# Editing a nanobody against the RQC P-site tRNA stabilizing factor

The starting design is a nanobody that brings all three CDRs and a little framework against its target, the bacterial RQC P-site tRNA stabilizing factor.

Target: MRLDKFLKVSRLIKRRTVANEACDAGRVLVNGKTAKASLNVKNGDILEIQFGNKTVKAEILDVKDTAKKDEAKELFRYL

Starting nanobody: QVQLVESGGGLVQAGASLRLSCAASGSIESYDLGAMGWYRQAPGKQRELVAAIYLVGDYTNYADSVKGRFTISRDRAKNMVYLQMNSLKPEDTAVYYCNFAGLGDGEGYDSWGQGTQVTVSS

Structure prediction before any mutation:
């Protein structure tokens, strides 16, 4: 699954276009490396998303094509 | 776009409790990723994170020095964030700042309140 799609499906970033732009701006890291929006992600990958003065760090738990709001929280865990 | 107003600071003795409130104006839910939080700054020190609450899932994070004593919470309907501070110590003396951090429309965003003084006397 593409990184930008996972960010949207998990609701870590609400809109896919914003997830794509954040990757292009170098704000999203996968396993410590800046990642393109097209990077395929898998269970166990470590995400870092930079926004304002904060960085959110999360582990991917389950890669799904679609998820409801309550299910989306189960696709990752905050670190 | 987000304005933050803190209240609830004051002078208390060690062991007392205080509850800080932060009112947010504007729609924090319009951001694609967001977090509210409390920071503090003592004289001559750098501003440090105290507690944060992430808007997705209401996940909370605390500085080690306040774990078990402080609780961050929010009221979504009122656009409020609270910091319940129990078992206060003189080391907690600082100006406490409410913060919003967000991601939207290609940019990171920060907004800060003006701060509220908390003084804990021994």
């Amino acid at each position: 699954m593409r990184l930008d799609k996972f960010l949207k499906v998990s609701r870590l970033i609400k809109r896919r276009t914003v997830a794509n732009e954040a990757c292009d701006a170098g704000r999203v890291l996968v396993n410590g490396k800046t990642a393109k929006a097209s990077l395929n992600v898998k269970n166990g990958d470590i995400l870092e998303i930079q926004f304002g003065n904060k960085t959110v760090k999360a582990e991917i738990l389950d890669v799904k094509d679609t998820a409801k709001k309550d299910e989306a929280k189960e696709l990752f865990r905050y670190l | 776009q987000v304005q933050l107003v803190e209240s609830g600071g004051g002078l208390v003795q060690a062991g007392a409790s205080l509850r800080l409130s932060c009112a947010a104006s504007g729609s924090i839910e319009s951001y694609d990723l967001g977090a509210m939080g409390w920071y503090r700054q003592a004289p001559g020190k750098q501003r440090e994170l105290v507690a944060a609450i992430y808007l997705v899932g209401d996940y909370t994070n605390y500085a080690d020095s306040v774990k078990g004593r402080f609780t961050i919470s929010r009221d979504r309907a009122k656009n409020m964030v609270y910091l319940q501070m129990n078992s206060l110590k003189p080391e907690d003396t600082a100006v406490y700042y409410c913060n919003f951090a967000g991601l939207g429309d290609g940019e990171g965003y920060d907004s800060w309140g003006q701060g509220t003084q908390v003084t804990v006397s021994s």

All structures and binding outcomes here are computed, not measured. Numbering runs sequentially along each chain, and residues are the nanobody's unless marked as the target's.

CDR1 lies along target K14 and R15, while CDR2 reaches target Y78. Side chains from all three loops gather around target F51, and CDR3 and framework Y39 hydrogen-bond to target N53 and K54. Each variant is built on the incumbent, the best design so far.

## D32->F + L33->R + D110->N

So, this variant versus the incumbent: it is predicted to bind weaker. No reliable pose emerges. F32 cannot keep the aspartate's salt bridge to target R15, R33 puts charge where leucine packed against target I49 and F51, and N110 neutralizes a residue beside target N53. Any could contribute.

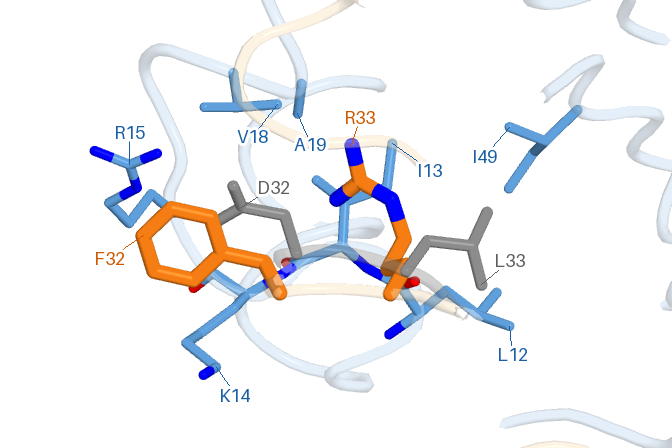
L33->R and D32->F, overlaid on the earlier pose near target K14, R15 and I49, with old side chains gray, new ones orange and target residues blue. Throughout, dashed lines are the polar contacts of just the one model drawn; only those that persist from model to model count as bonds in the text.

## Y59->L + Y109->R + D110->G

Let's talk about this trio: it is predicted to hurt binding. The placement becomes uncertain. Y59 rested against target Y78 and D110 against target G52 and N53, whereas Y109 was marginal. Losing the ring or the aspartate may remove useful packing.

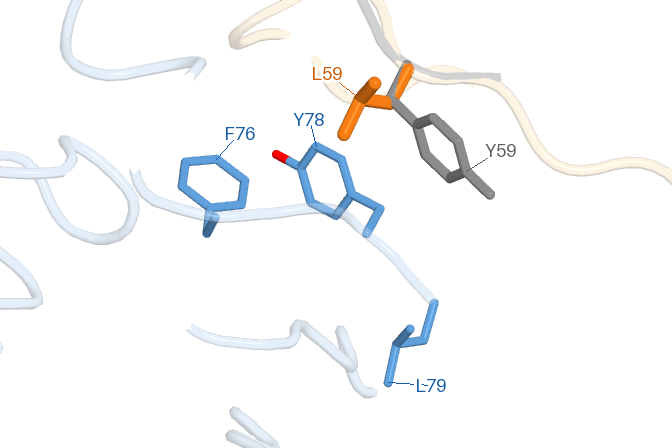
Y59->L, overlaid on the earlier pose beside target F76, Y78 and L79.

## G34->L + G108->N + D110->T

The predicted affinity of this variant trails the incumbent's. Both glycines only grazed the target, while D110 hydrogen-bonded to the backbone of target N53. Replacing D110 is the common thread so far, but without a dependable pose or a lone edit, that is only a suspicion.

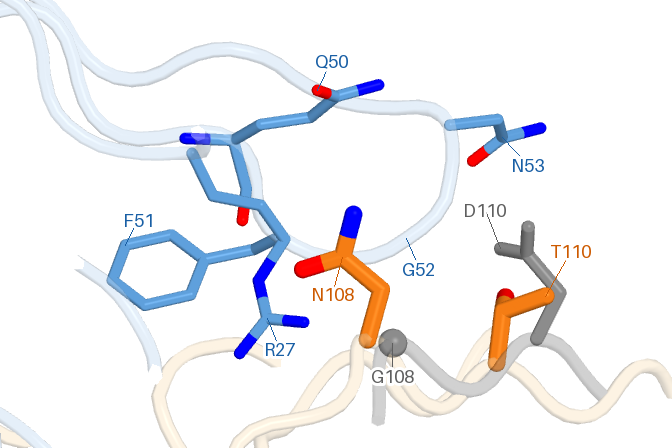
G108->N and D110->T near target R27, G52 and N53.

## Y54->M + A101->F + G104->L

Against the incumbent, this variant is expected to bind weaker. Y54 packed against target F51 and V56, A101 sat between target F51 and K54, and G104 brushed target V18. Phenylalanine may overfill the alanine's space, though the model is too uncertain to show it.

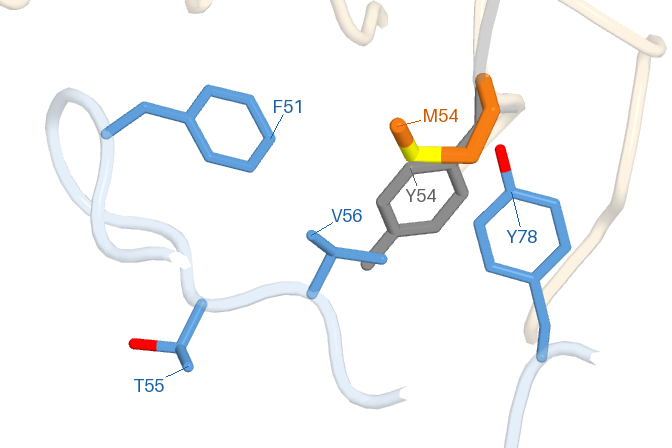
Y54->M, overlaid on the earlier pose by target F51 and V56.

## G34->F + G57->N + A101->S

These edits help predicted binding greatly, making this the new incumbent. S101 keeps alanine's packing and adds hydrogen bonds to target N53 and K54, although Y39 loses its bond to that lysine. F34 and N57 make only glancing contacts. The small hydroxyl is an attractive explanation, but it is not tested alone.

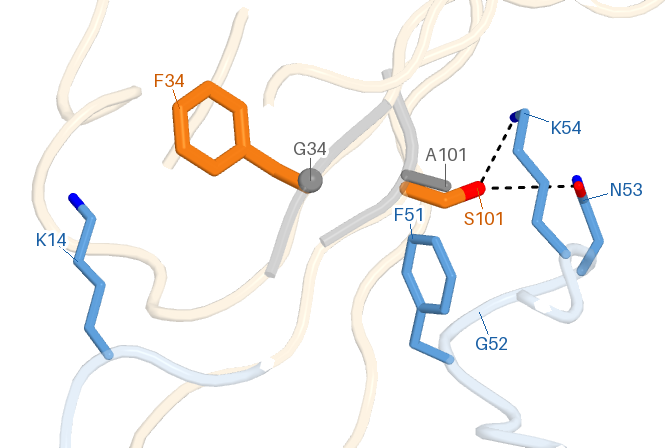
A101->S and G34->F with target K14, F51, N53 and K54.

## A35->G + S101->G + G102->E

The modelled affinity here falls far below the incumbent's. No convincing pose remains. The glycines strip away side chains that packed against target F51 and K54, including the serine hydroxyl, and glutamate may crowd a spot that skimmed target F51.

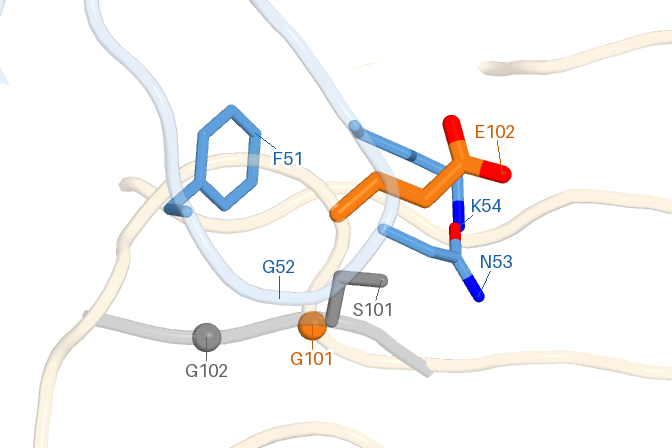
S101->G and G102->E, overlaid on the earlier pose by target F51, N53 and K54.

## N99->R + S101->N + G104->M

Next to the incumbent, this variant is predicted to bind far weaker. N99 and S101 both hydrogen-bonded to target K54. Arginine could repel that lysine, and the other edits add bulk, but there is no trustworthy pose to check.

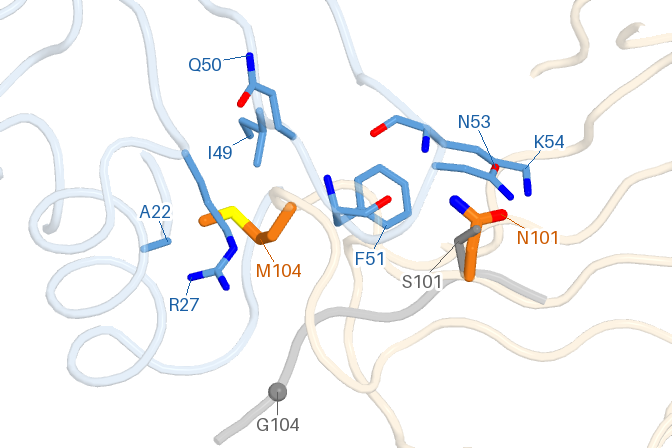
S101->N and G104->M near target A22, F51 and K54.

## Y31->F

Consider Y31->F: it leaves predicted binding about the same, so the incumbent stays. Either residue hydrogen-bonds to target K14 through its backbone, which presumably makes the hydroxyl dispensable.

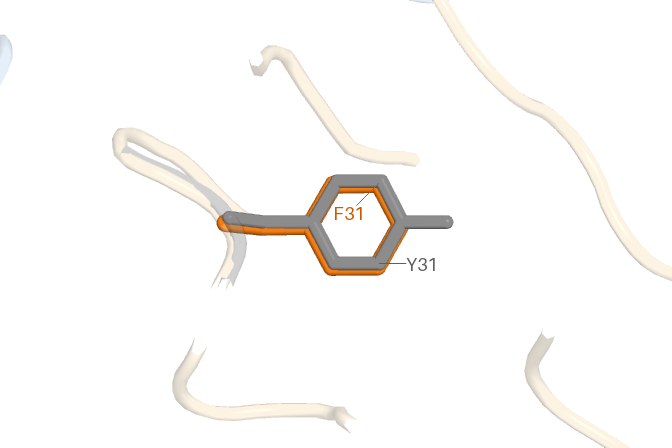
Y31->F, with no target residue close enough to draw.

## S30->I + Y54->L + L103->F

The affinity computed for this set trails the incumbent's badly. S30 hardly reached target R15, but Y54 lay against target F51 and V56, and L103 against target I13 and V18. The pose is unresolved, suggesting that hydrophobicity without the same shape is not enough.

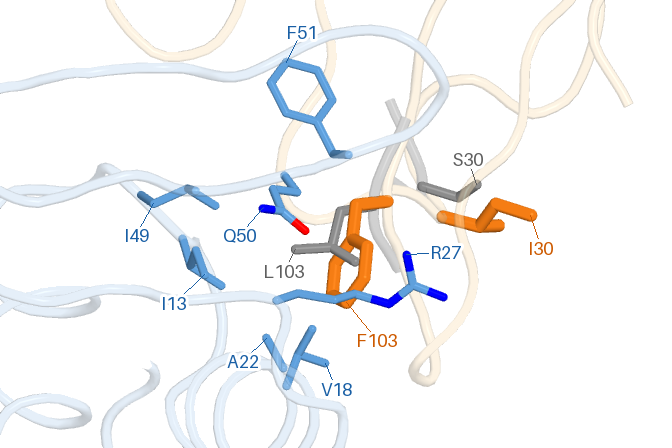
L103->F and S30->I with target I13, V18 and F51.

## N99->V

So, N99->V versus the incumbent: it is predicted to bind far weaker. This edit alone leaves the docking uncertain. Valine cannot replace the amide's hydrogen bond to target K54, so that polar partner probably matters.

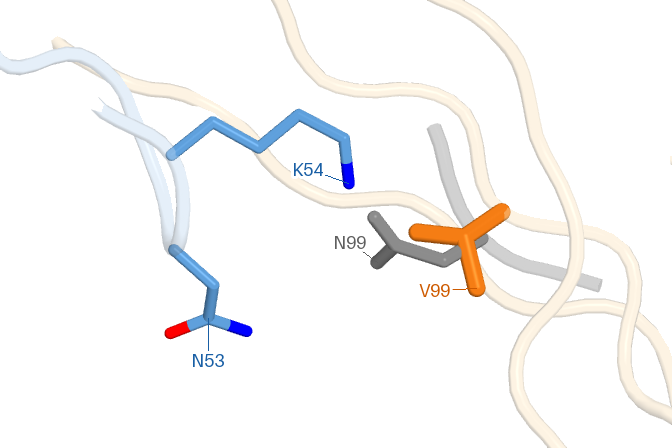
N99->V beside target N53 and K54.

## L103->W

Take L103->W: it sharply hurts predicted binding. Leucine fitted against target I13 and V18, while tryptophan finds no credible pose. The indole is probably too large for this hydrophobic patch.

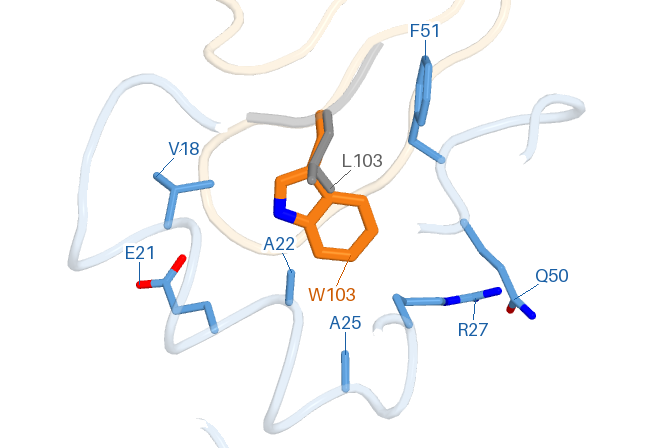
L103->W near target V18, A22 and F51.

## D32->Y + Y54->D + Y109->T

Predicted affinity with these edits is far below the incumbent's. The complex is poorly defined. Y32 gives up the charge pairing with target R15, and D54 sets a carboxylate where a ring met hydrophobic target F51 and V56. Y109 had little contact to lose.

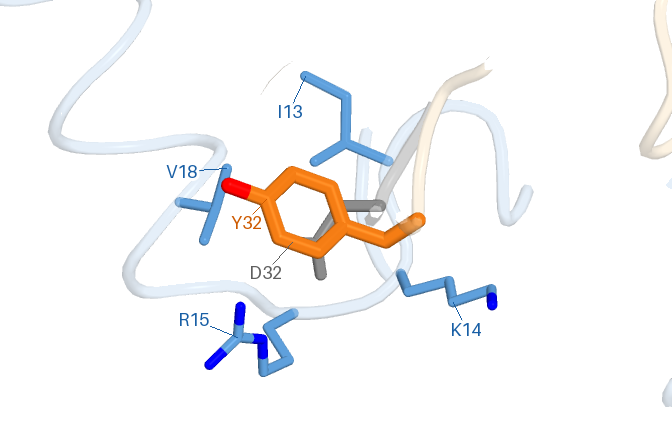
D32->Y, overlaid on the earlier pose by target K14, R15 and V18.

## D32->Y

Compared with the incumbent, this single edit is expected to bind far weaker. It too yields no reliable pose, so it suffices for a drop like the previous one. Aspartate bonded to the backbones of target K14 and R15 and paired with the arginine's charge, a compact arrangement that a bulky neutral ring is unlikely to reproduce.

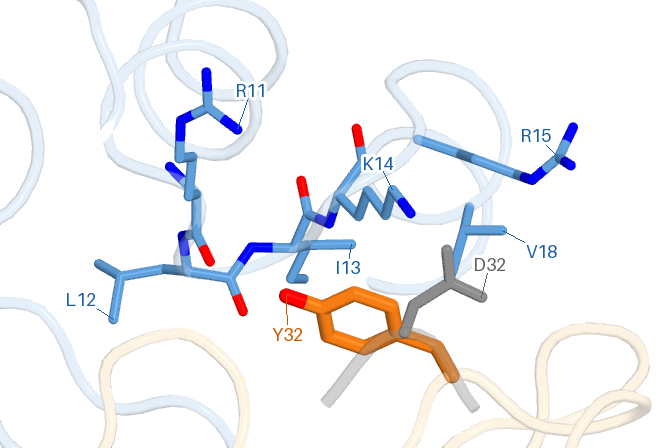
D32->Y beside target K14, R15 and V18.

## Y59->F

Now for Y59->F: it barely changes predicted binding and is not kept. Phenylalanine packs against target Y78 just as tyrosine does, suggesting that the ring makes the contact without needing the hydroxyl.

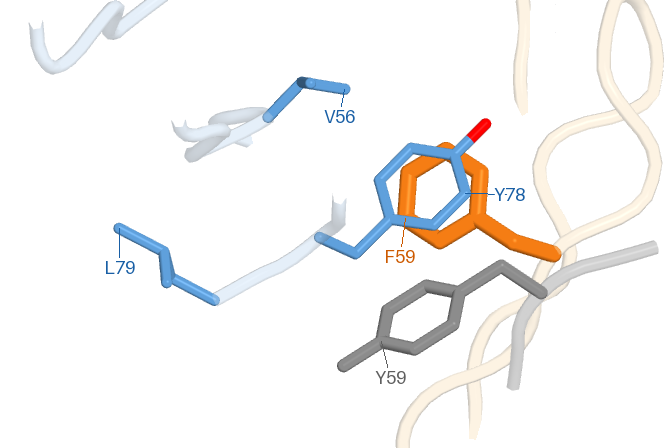
Y59->F beside target V56, Y78 and L79.

## M36->F + Y54->F + E107->G

This variant's predicted affinity exceeds the incumbent's, and all three edits carry forward. F54 still packs against target F51 and V56, while positions 36 and 107 remain peripheral. A less polar ring may suit that surface, but the unchanged contacts don't explain the gain.

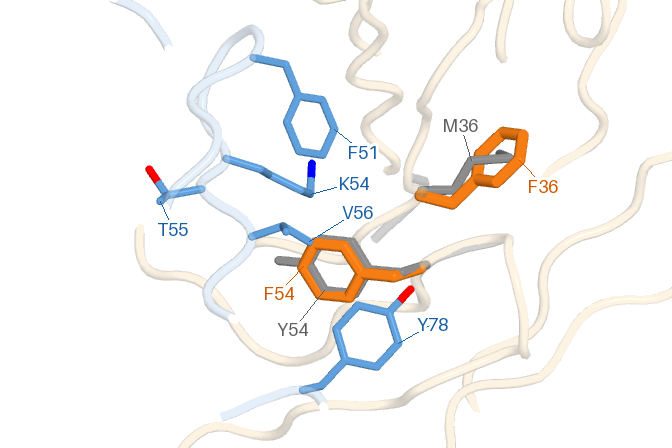
Y54->F and M36->F near target F51, K54 and V56.

## F54->H + G108->E + D110->P

Set against the incumbent, this variant is predicted to bind far weaker. H54 keeps its packing partners, and E108 even gains a salt bridge to target R27. However, P110 lets go of target G52 and N53, D32 loses its backbone bond to target K14, and S101 stops packing against target K54. These losses, or the more polar ring, may outweigh the new charge pair.

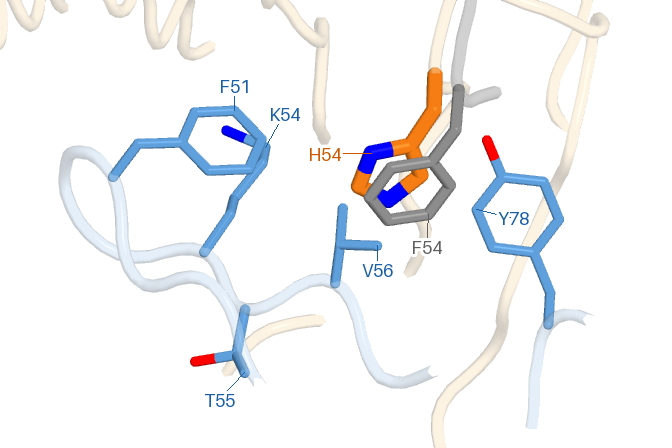
F54->H near target F51, K54 and V56.

## Y31->F + F34->V + L103->S

Let's look at this combination: it hurts predicted binding severely. No firm pose is found. Y31->F was neutral earlier and F34 only grazed target F51. The likeliest cause is S103, too small and polar to replace leucine against target I13, V18 and F51.

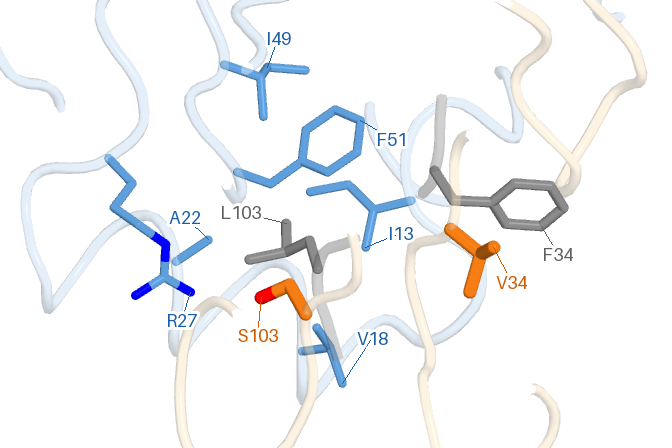
L103->S and F34->V near target I13, V18 and F51.

## L55->S

The predicted affinity conferred by L55->S exceeds the incumbent's, so it is kept. Neither residue touches the target steadily. Instead, L33 gains packing against target V56, and the nanobody's own V56 against target L12 and F76. Serine may let CDR2 settle closer.

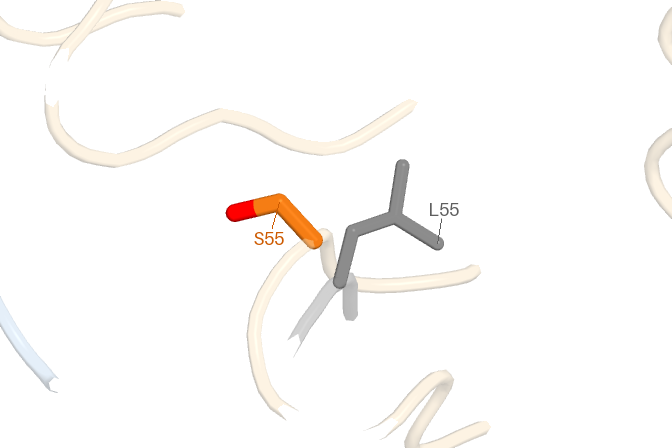
L55->S, with no target residue near enough to draw.

## E29->D + G102->S + G104->L

So, this variant versus the incumbent: it is predicted to bind weaker. The shorter D29 loses glutamate's salt bridge and backbone bond to target K14. S102 stays marginal, and L104 makes no lasting contact. L103 gains packing against target A22, but D32 loses its backbone bond to target K14 and D105 its salt bridge to target R15. Weaker contact with this basic loop plausibly explains the drop.

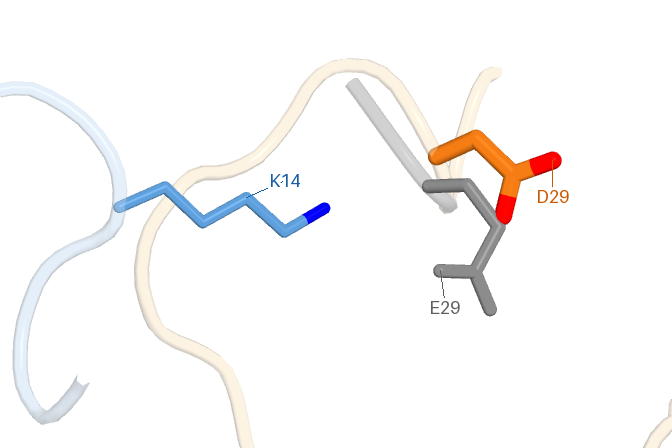
E29->D beside target K14.

## The resulting design

The best design carries G34->F + M36->F + Y54->F + L55->S + G57->N + A101->S + E107->G. It is predicted to bind far better than the start, with a confidently modelled interface.

Final nanobody: QVQLVESGGGLVQAGASLRLSCAASGSIESYDLFAFGWYRQAPGKQRELVAAIFSVNDYTNYADSVKGRFTISRDRAKNMVYLQMNSLKPEDTAVYYCNFSGLGDGGGYDSWGQGTQVTVSS

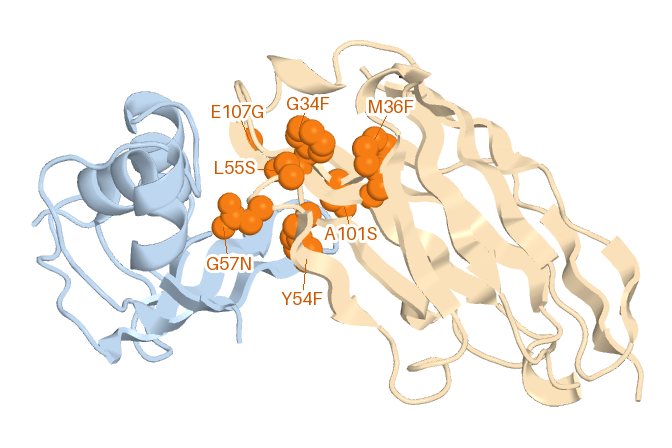
The whole final complex, with the target pale blue, the nanobody pale orange and changed side chains as orange spheres.

## What this target wants

The predictions favor acidic side chains facing target K14 and R15: aspartate at 32 above all, supported by E29 and D105. The hydrophobic surface around target F51 suits L33, A35, phenylalanine at 54 and leucine at 103, while either tyrosine or phenylalanine at 59 serves against target Y78. Target N53 and K54 favor compact polar partners, namely N99, S101 and probably D110. Away from direct contact, serine is preferred over leucine at 55.

The clearest things to avoid are tyrosine at 32, valine at 99 and tryptophan at 103, each a large predicted loss by itself. Combined edits also argue, less directly, against bulk at 101 and 104, losing the ring at 54 and replacing D110.